Client: How does a binder grip a site where hydrophobic side chains lie among glutamates, arginines and lysines? It has to cover the greasy patches while giving nearby charges suitable partners. My target is a DUF559 domain-containing protein from unclassified Planctomycetota.

The target sequence is: MIKLLEQYLGSINESIYNKKRPRAEGTELITSVIQTFAKENQFGFEREVFLGLTRKTNDYKGLIDIIIIKPDGTRYAIEIDSSNKKWSLEKLIHAHNIGYVPVWIRWHTKIKIEIPKHINLINLIKGK

The starting minibinder, 63 residues long, is: NPERDRKIRSLERTAAIARRAIAQLEREMAEAGGGASPADVRLLAALKYYLRQTEEEVRALRQ

Backbone model:
């Protein structure tokens, strides 16, 4: 699934790096493409899902950007970030600990933090 | 219900962003002069499906 998703996302680099586009639109573009990928493969697709982790600093519920569910029951937790957000990795580690396959999709800025062992990276930081 | 209202506001923000992205992409495709690239056509279709699904979710929450 992850390699197929990475290949599927490979075609949007030009669009998400359009200088006239606000950064928030880039995230929504990526999300829309993932939703279509899920539809085409008959996968479940959910957005903004609480998996039980609350942020200690402000007590806000940690929401996972996207959940994909394969027909065999395998669940993927996906975070999309344009920066080095340690909180996203904490949410993905939690998701891994409760049986999800954690996926981090990075775009825009360079990766400057260590990626935990079990987190699968899809790196869209490809330049023109 | 404050949680439901917050989710509706979030989905409406998503829909607004999707509409702006669709409009921008349609303008760029019109300006291309030689027709739309296959990648742009696929992206436009994905954004329109995303917008439709988002709007359906808002309607379901408001019932």

Consultant: Every structure and binding effect here is a computational prediction, not a measurement. On the binder's first helix, I17 rests against target E25 and E28, while the binder's own E28 pairs with target R21. On the second, L43 and L47 cover target L29, and Y50 lies across target E28, T31, S32 and R47.

Client: Should I prioritize the binder mutant with Q24->I, Y50->F and Q53->N?

Consultant: No, predicted binding falls sharply. Phenylalanine lacks the hydroxyl that Y50 offers target E28, and asparagine shortens the side chain resting on target Q35. No reliable bound arrangement emerges, so I can't single out a swap.

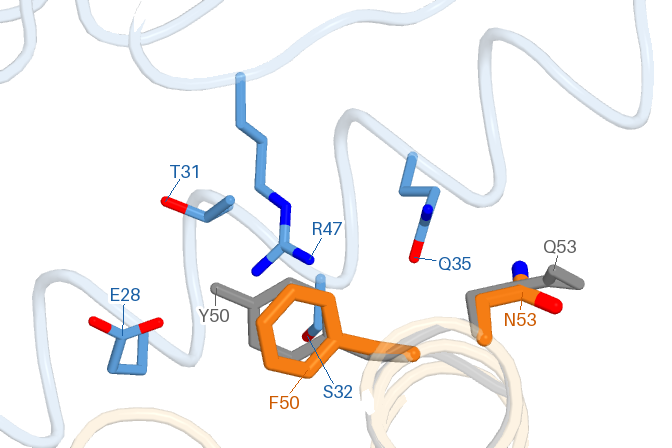
Y50->F and Q53->N are overlaid on the earlier pose near target E28, Q35 and R47, with old side chains gray, new ones orange and target residues blue. Only one of the repeated predictions is pictured each time, with dashes for its possible hydrogen bonds; the description keeps to bonds found in a majority of the models.

Client: Does the mutant with A21->S and Q24->Y lose affinity?

Consultant: Yes, predicted affinity drops. Both original residues only graze the target, whereas serine hydrogen-bonds to target E25 and tyrosine leans on target R21. These added contacts don't explain the loss.

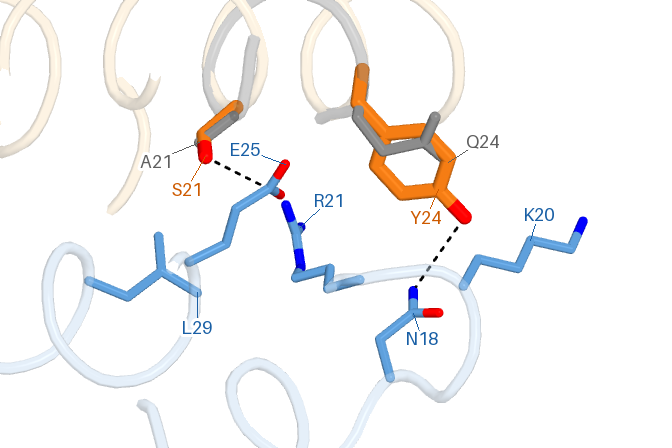
Q24->Y and A21->S appear with target R21 and E25.

Client: Does A46->S with Y50->N improve binding, or is it a liability?

Consultant: It's a large predicted liability. Serine adds a hydrogen bond to target T36. Asparagine bonds to target Q35 but gives up tyrosine's contacts with target E28, T31 and R47, so it may be too small for this surface.

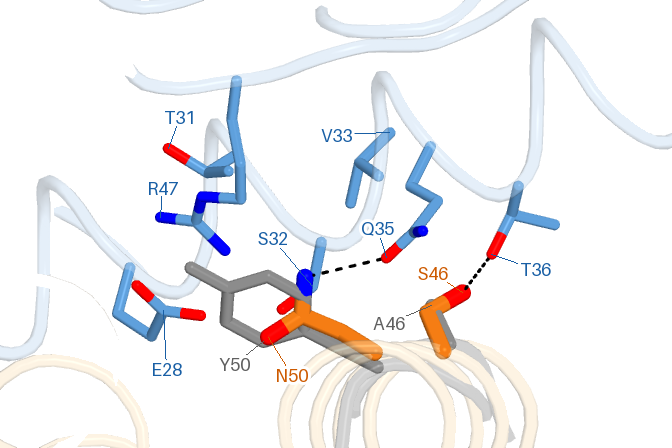
Y50->N and A46->S appear with target E28, S32, Q35 and T36.

Client: Explain what K7->R with A46->S does to binding.

Consultant: It enhances predicted binding, making this the best design so far. K7 has no steady partner, but arginine reaches the backbone of target R47 and forms a salt bridge with target E48. Serine keeps alanine's contact with target S32 while its hydroxyl bonds to target T36. Either swap could be responsible, and both carry forward.

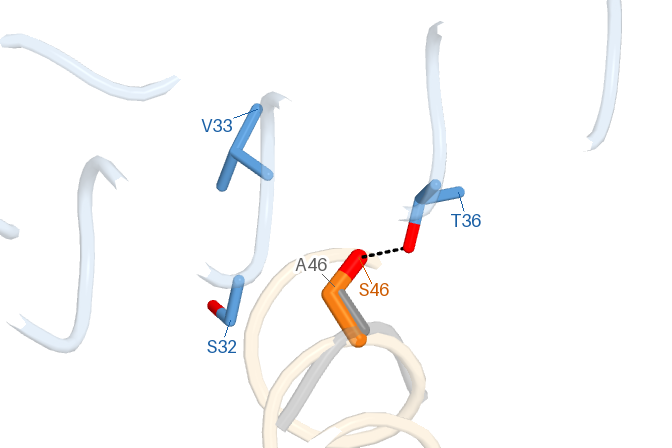
A46->S appears with target S32, V33 and T36.

Client: Predict the outcome of R7->K and Q24->M on complex formation.

Consultant: It's predicted to be strongly disfavoured. The mutant removes the arginine that engages target R47 and E48, and replaces a glutamine skimming target K20 and R21. With no dependable pose, the cause stays open.

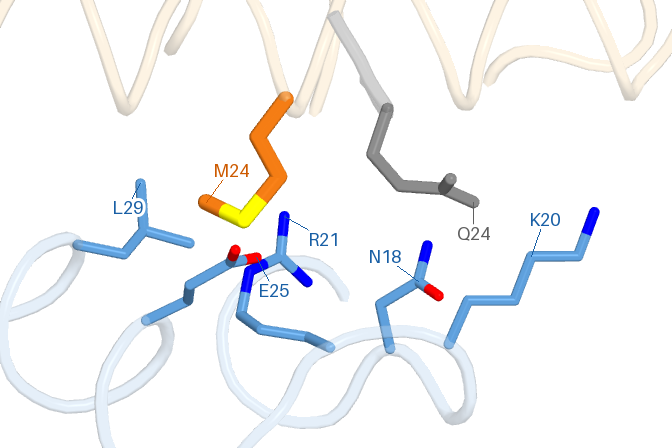
Q24->M appears with target K20 and R21.

Client: Do D40->Q and R42->F do anything to binding at all?

Consultant: Yes, they strengthen predicted binding, and both join the best design so far. Glutamine loses aspartate's hydrogen bond to target S15. Phenylalanine, however, replaces an unengaged arginine on the second helix and nestles among target Y8, I12, V33 and T36. Covering that largely hydrophobic patch plausibly drives the gain.

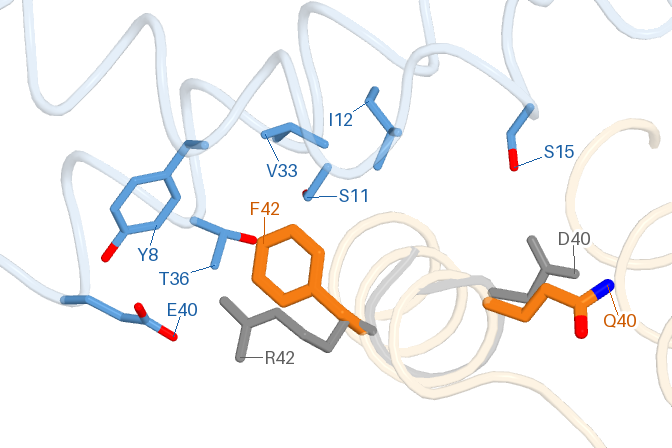
R42->F and D40->Q appear with target Y8, I12, S15 and V33.

Client: Should I prioritize Q24->L, L25->Q and E56->A together?

Consultant: No, expected binding falls steeply. Binder Q24 and L25 only brush target R21, and E56 has no lasting partner. The mutant can't be placed reliably, and those sparse contacts don't say why.

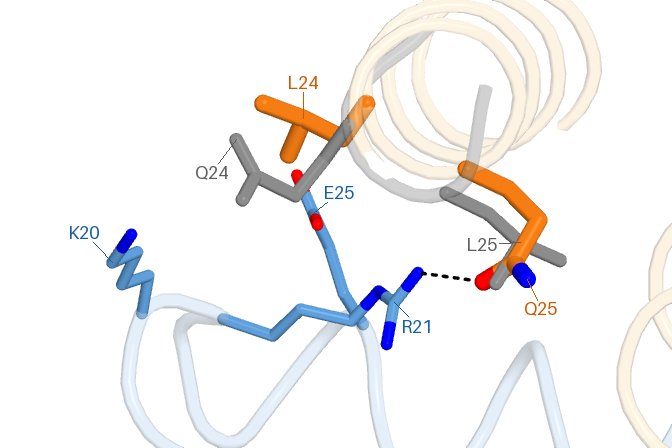
Q24->L and L25->Q appear with target K20, R21 and E25.

Client: Does the mutant with A16->R, L25->Q and Y49->L lose affinity?

Consultant: No, predicted affinity is roughly preserved, though the swaps aren't kept. Position 16 stays unengaged, and glutamine gains a hydrogen bond to target R21. Leucine loosens tyrosine's hold on target Q35 and K39, and binder R7 loses its salt bridge, so gains and losses may cancel.

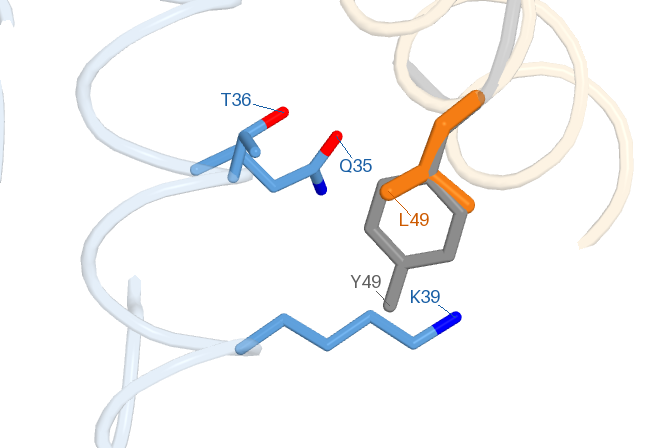
Y49->L appears with target Q35, T36 and K39.

Client: Does Q24->L with Y49->L improve binding, or is it a liability?

Consultant: It's a severe predicted liability, with no trustworthy pose. The ring resting on target Q35 and K39 is gone, but the previous mutant tolerates that same swap, so the combination seems to matter.

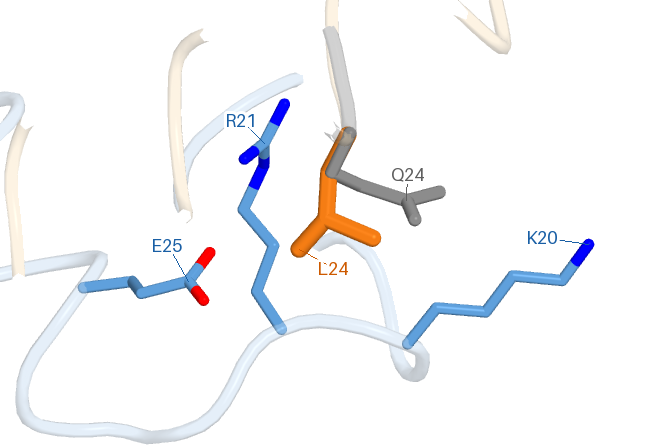
Q24->L is overlaid on the earlier pose near target K20, R21 and E25.

Client: Explain what S10->A and T54->D do.

Consultant: They greatly impair predicted binding. Alanine can't make serine's hydrogen bond to target E48, and aspartate replaces a threonine bonded to target R47. An acid beside arginine sounds attractive, but nearby target glutamates might repel it. That is conjecture, since the mutant's placement is uncertain.

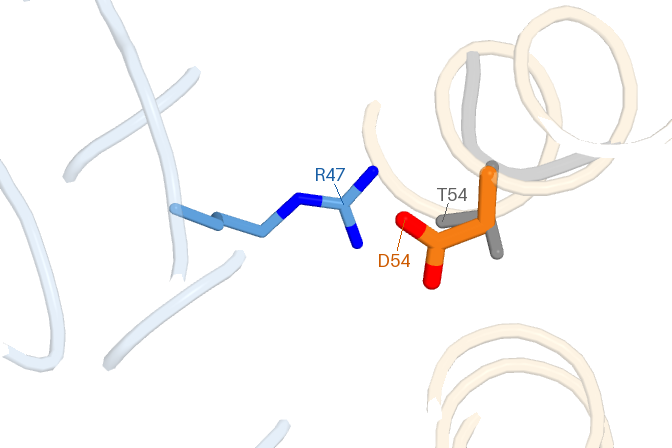
T54->D is overlaid on the earlier pose beside target R47.

Client: What do you predict for complex formation with L11->F and E28->K?

Consultant: It's predicted to be heavily disfavoured. Position 11 hardly reaches target R47 with either residue. Binder E28 bonds to target N18 and pairs with target R21, while lysine holds neither, so reversing the charge near that arginine is the likelier culprit.

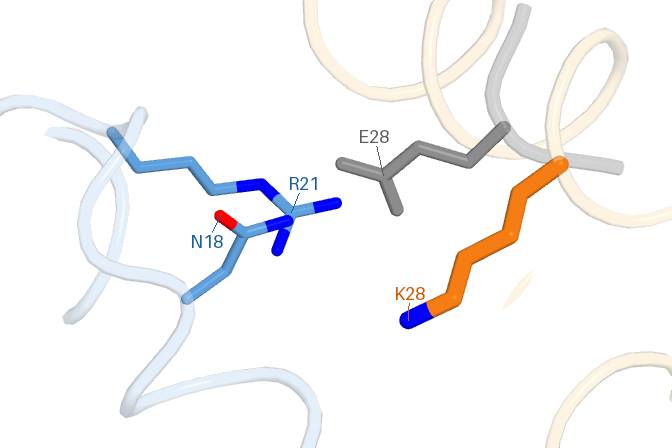
Binder E28->K appears with target N18 and R21.

Client: Do L43->F and Y50->F affect binding at all?

Consultant: Yes, they weaken predicted binding. F43 keeps leucine's contacts with target I12 and L29 and extends to target S15 and V33. F50 preserves tyrosine's packing but loses the hydrogen bond to target E28. Either extra bulk or the missing hydroxyl could be the cost.

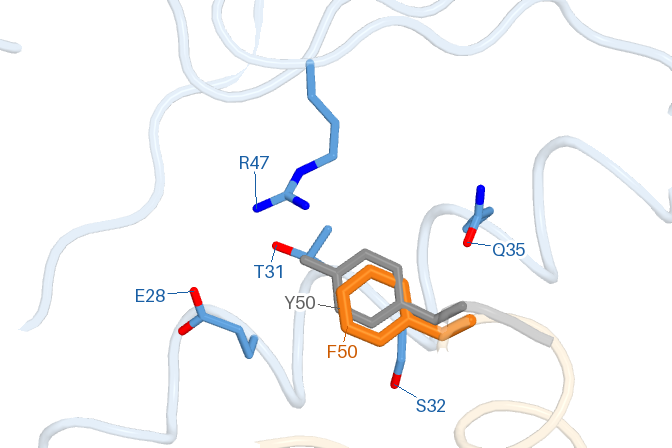
Y50->F appears with target E28, T31, S32 and R47.

Client: Should I prioritize L11->Y with T54->Y?

Consultant: No, predicted binding falls. Y54 keeps threonine's hydrogen bond to target R47 and adds packing, while Y11 loses leucine's faint touch there. Elsewhere, binder R7 loses its salt bridge and Q53 leaves target Q35, suggesting that the larger rings disturb their neighbours.

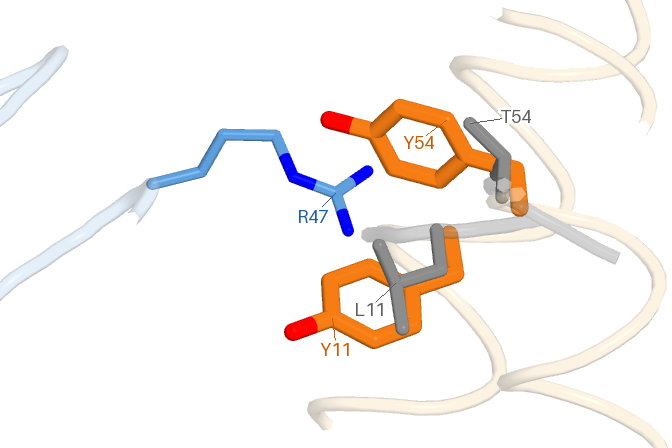
T54->Y and L11->Y appear with target R47.

Client: Does the mutant with L43->N, Y49->Q and E57->D lose affinity?

Consultant: Yes, the predicted loss is large. The binder shifts, and none of the new residues finds a steady partner. Gone are leucine's packing against target I12 and L29, tyrosine's against target Q35 and K39, and glutamate's salt bridge to target R47. The blame may be shared.

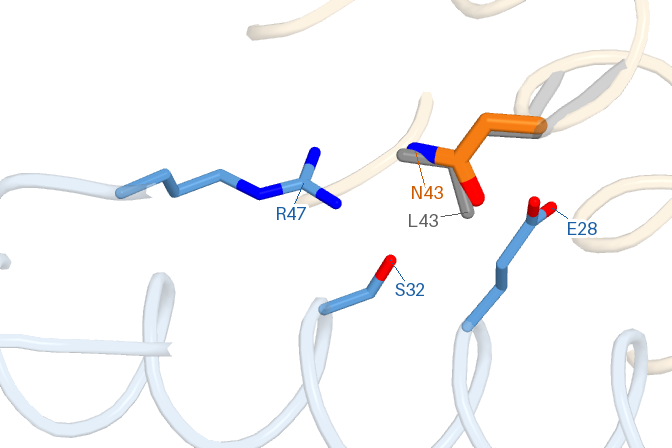
L43->N appears with target E28, S32 and R47, with the old binder overlaid on the new pose.

Client: Do R7->K, T14->S and Y50->M improve binding, or are they a liability?

Consultant: Neither; they're predicted to be about neutral and aren't kept. Lysine retains the bond to target R47's backbone but not the salt bridge. Methionine covers much of tyrosine's surface without bonding to target E28. Serine bonds to target E28 and R47, which threonine only grazes, and may compensate.

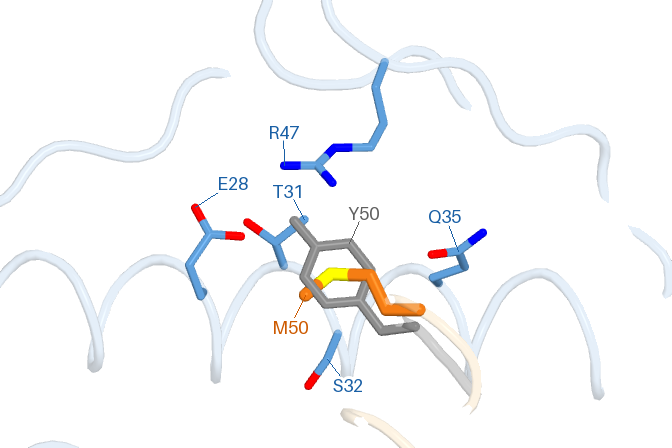
Y50->M appears with target E28, T31, S32 and Q35.

Client: Explain what L25->K and L47->T do to binding.

Consultant: They badly impair modelled binding. The pose moves, and neither new residue holds the target. Threonine is probably too short and polar to replace leucine against target L29 and S32, and lysine may be unwelcome near positively charged target R21.

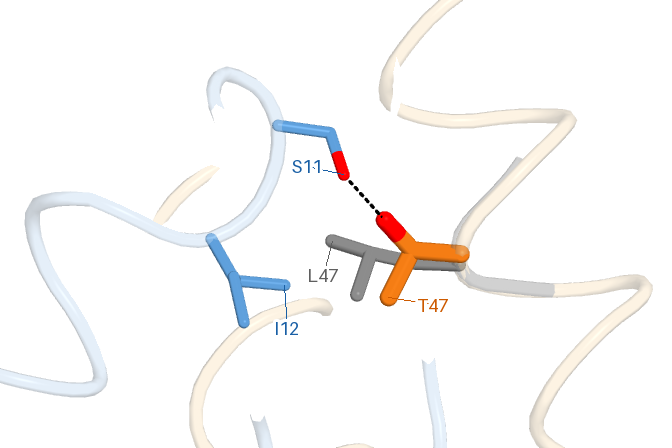
L47->T appears with target S11 and I12, with the old binder overlaid on the new pose.

Client: Predict how L47->N and Y49->H affect complex formation.

Consultant: It's predicted to be much less favourable. Asparagine still meets target L29 and S32, but burying an amide where leucine sat probably costs favourable bonds to water. Histidine also falls short of tyrosine's packing against target Q35 and K39.

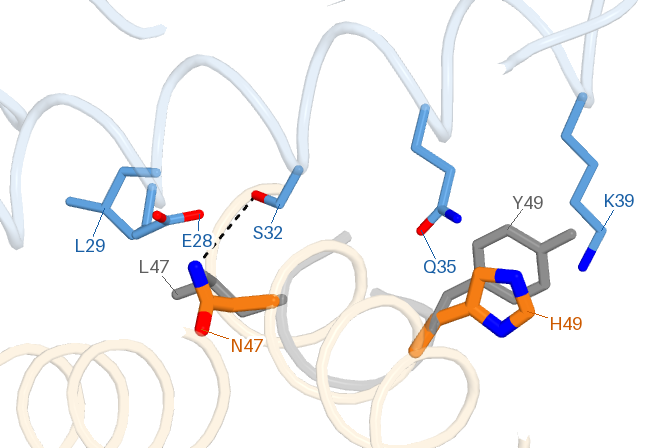
L47->N and Y49->H appear with target L29, S32, Q35 and K39.

Client: Do T14->S, Q24->L and L25->Q do anything to binding?

Consultant: Yes, they strengthen predicted binding, giving a new best design so far. Glancing contacts on the first helix firm up: serine bonds to target E28 and R47, leucine lies against target K20 and R21, and glutamine bonds to target R21. Binder R7 and E28 lose their salt bridges, apparently an affordable trade. The same swaps at 24 and 25 fare badly alongside E56->A, so their value seems to depend on context.

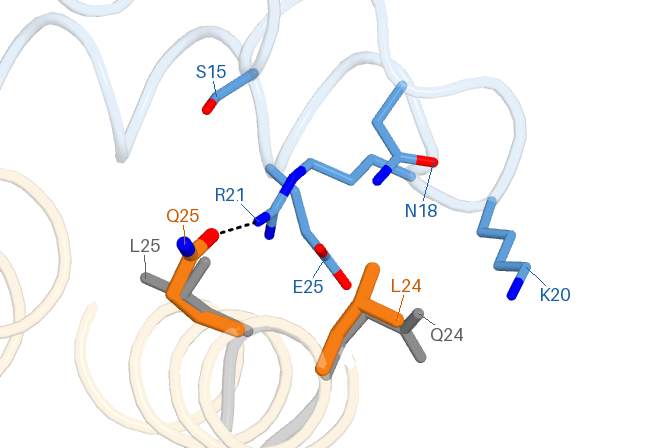
Q24->L and L25->Q appear with target N18, K20 and R21.

Client: Should I prioritize F42->M with Y49->T?

Consultant: No, predicted binding falls sharply. Methionine doesn't hold the patch around target Y8, I12 and V33, and threonine lets go of target Q35 and K39. The rings probably supply breadth and reach that these replacements lack, though their contributions can't be separated.

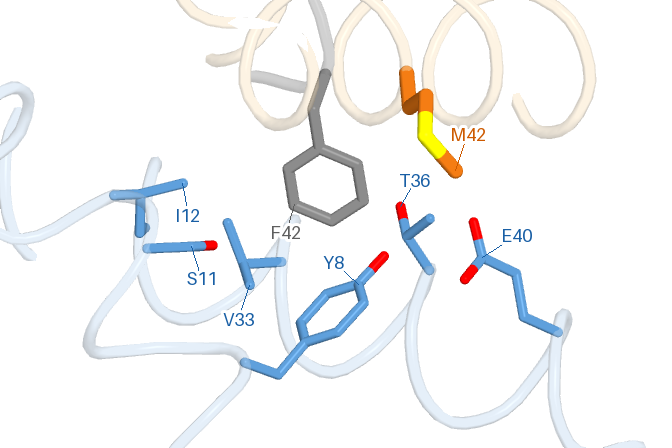
F42->M appears with target Y8, I12, V33 and T36.

Client: Which design is best overall?

Consultant: The one carrying K7->R, T14->S, Q24->L, L25->Q, D40->Q, R42->F and A46->S. It has a confidently modelled interface and is predicted to bind far better than the start.

Its sequence is: NPERDRRIRSLERSAAIARRAIALQEREMAEAGGGASPAQVFLLASLKYYLRQTEEEVRALRQ

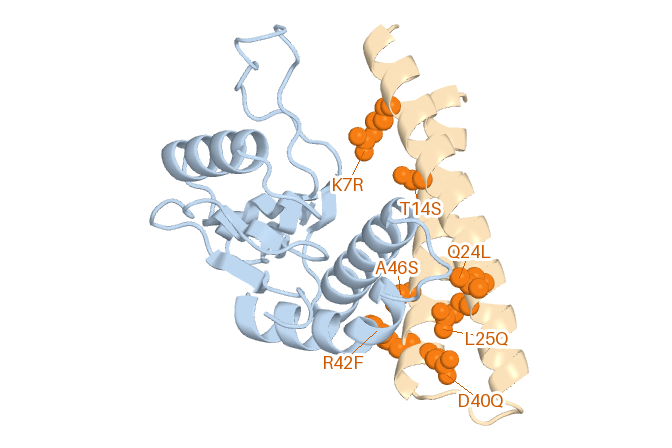
The whole final complex shows the target in pale blue, the binder in pale orange and side chains that differ from the start as orange spheres.

Client: So what does this target want from a binder?

Consultant: The predictions favour hydrophobic packing from the second helix: an aromatic F42 over target Y8, I12 and V33, and leucines at 43 and 47 against target L29. Beside them, small S46 bonds to target T36, and Y49 spans target Q35 and K39. Position 50 seems to need a large side chain across target E28, T31 and S32; tyrosine suits it, and methionine is tolerated in one combination.

On the first helix, they favour hydrogen bonding from R7, S10 and S14 to the charged cluster of target E28, R47 and E48. Further along, binder L24, Q25 and E28 together meet the target loop holding N18, K20 and R21.

They argue against polar residues at binder 43 or 47, asparagine at 50, lysine at 28, and removing the rings at 42 and 49 together. Most mutants altered at 24 also do poorly. Because the swaps come in groups, treat each preference as an inference, and don't assume an added contact means better predicted binding.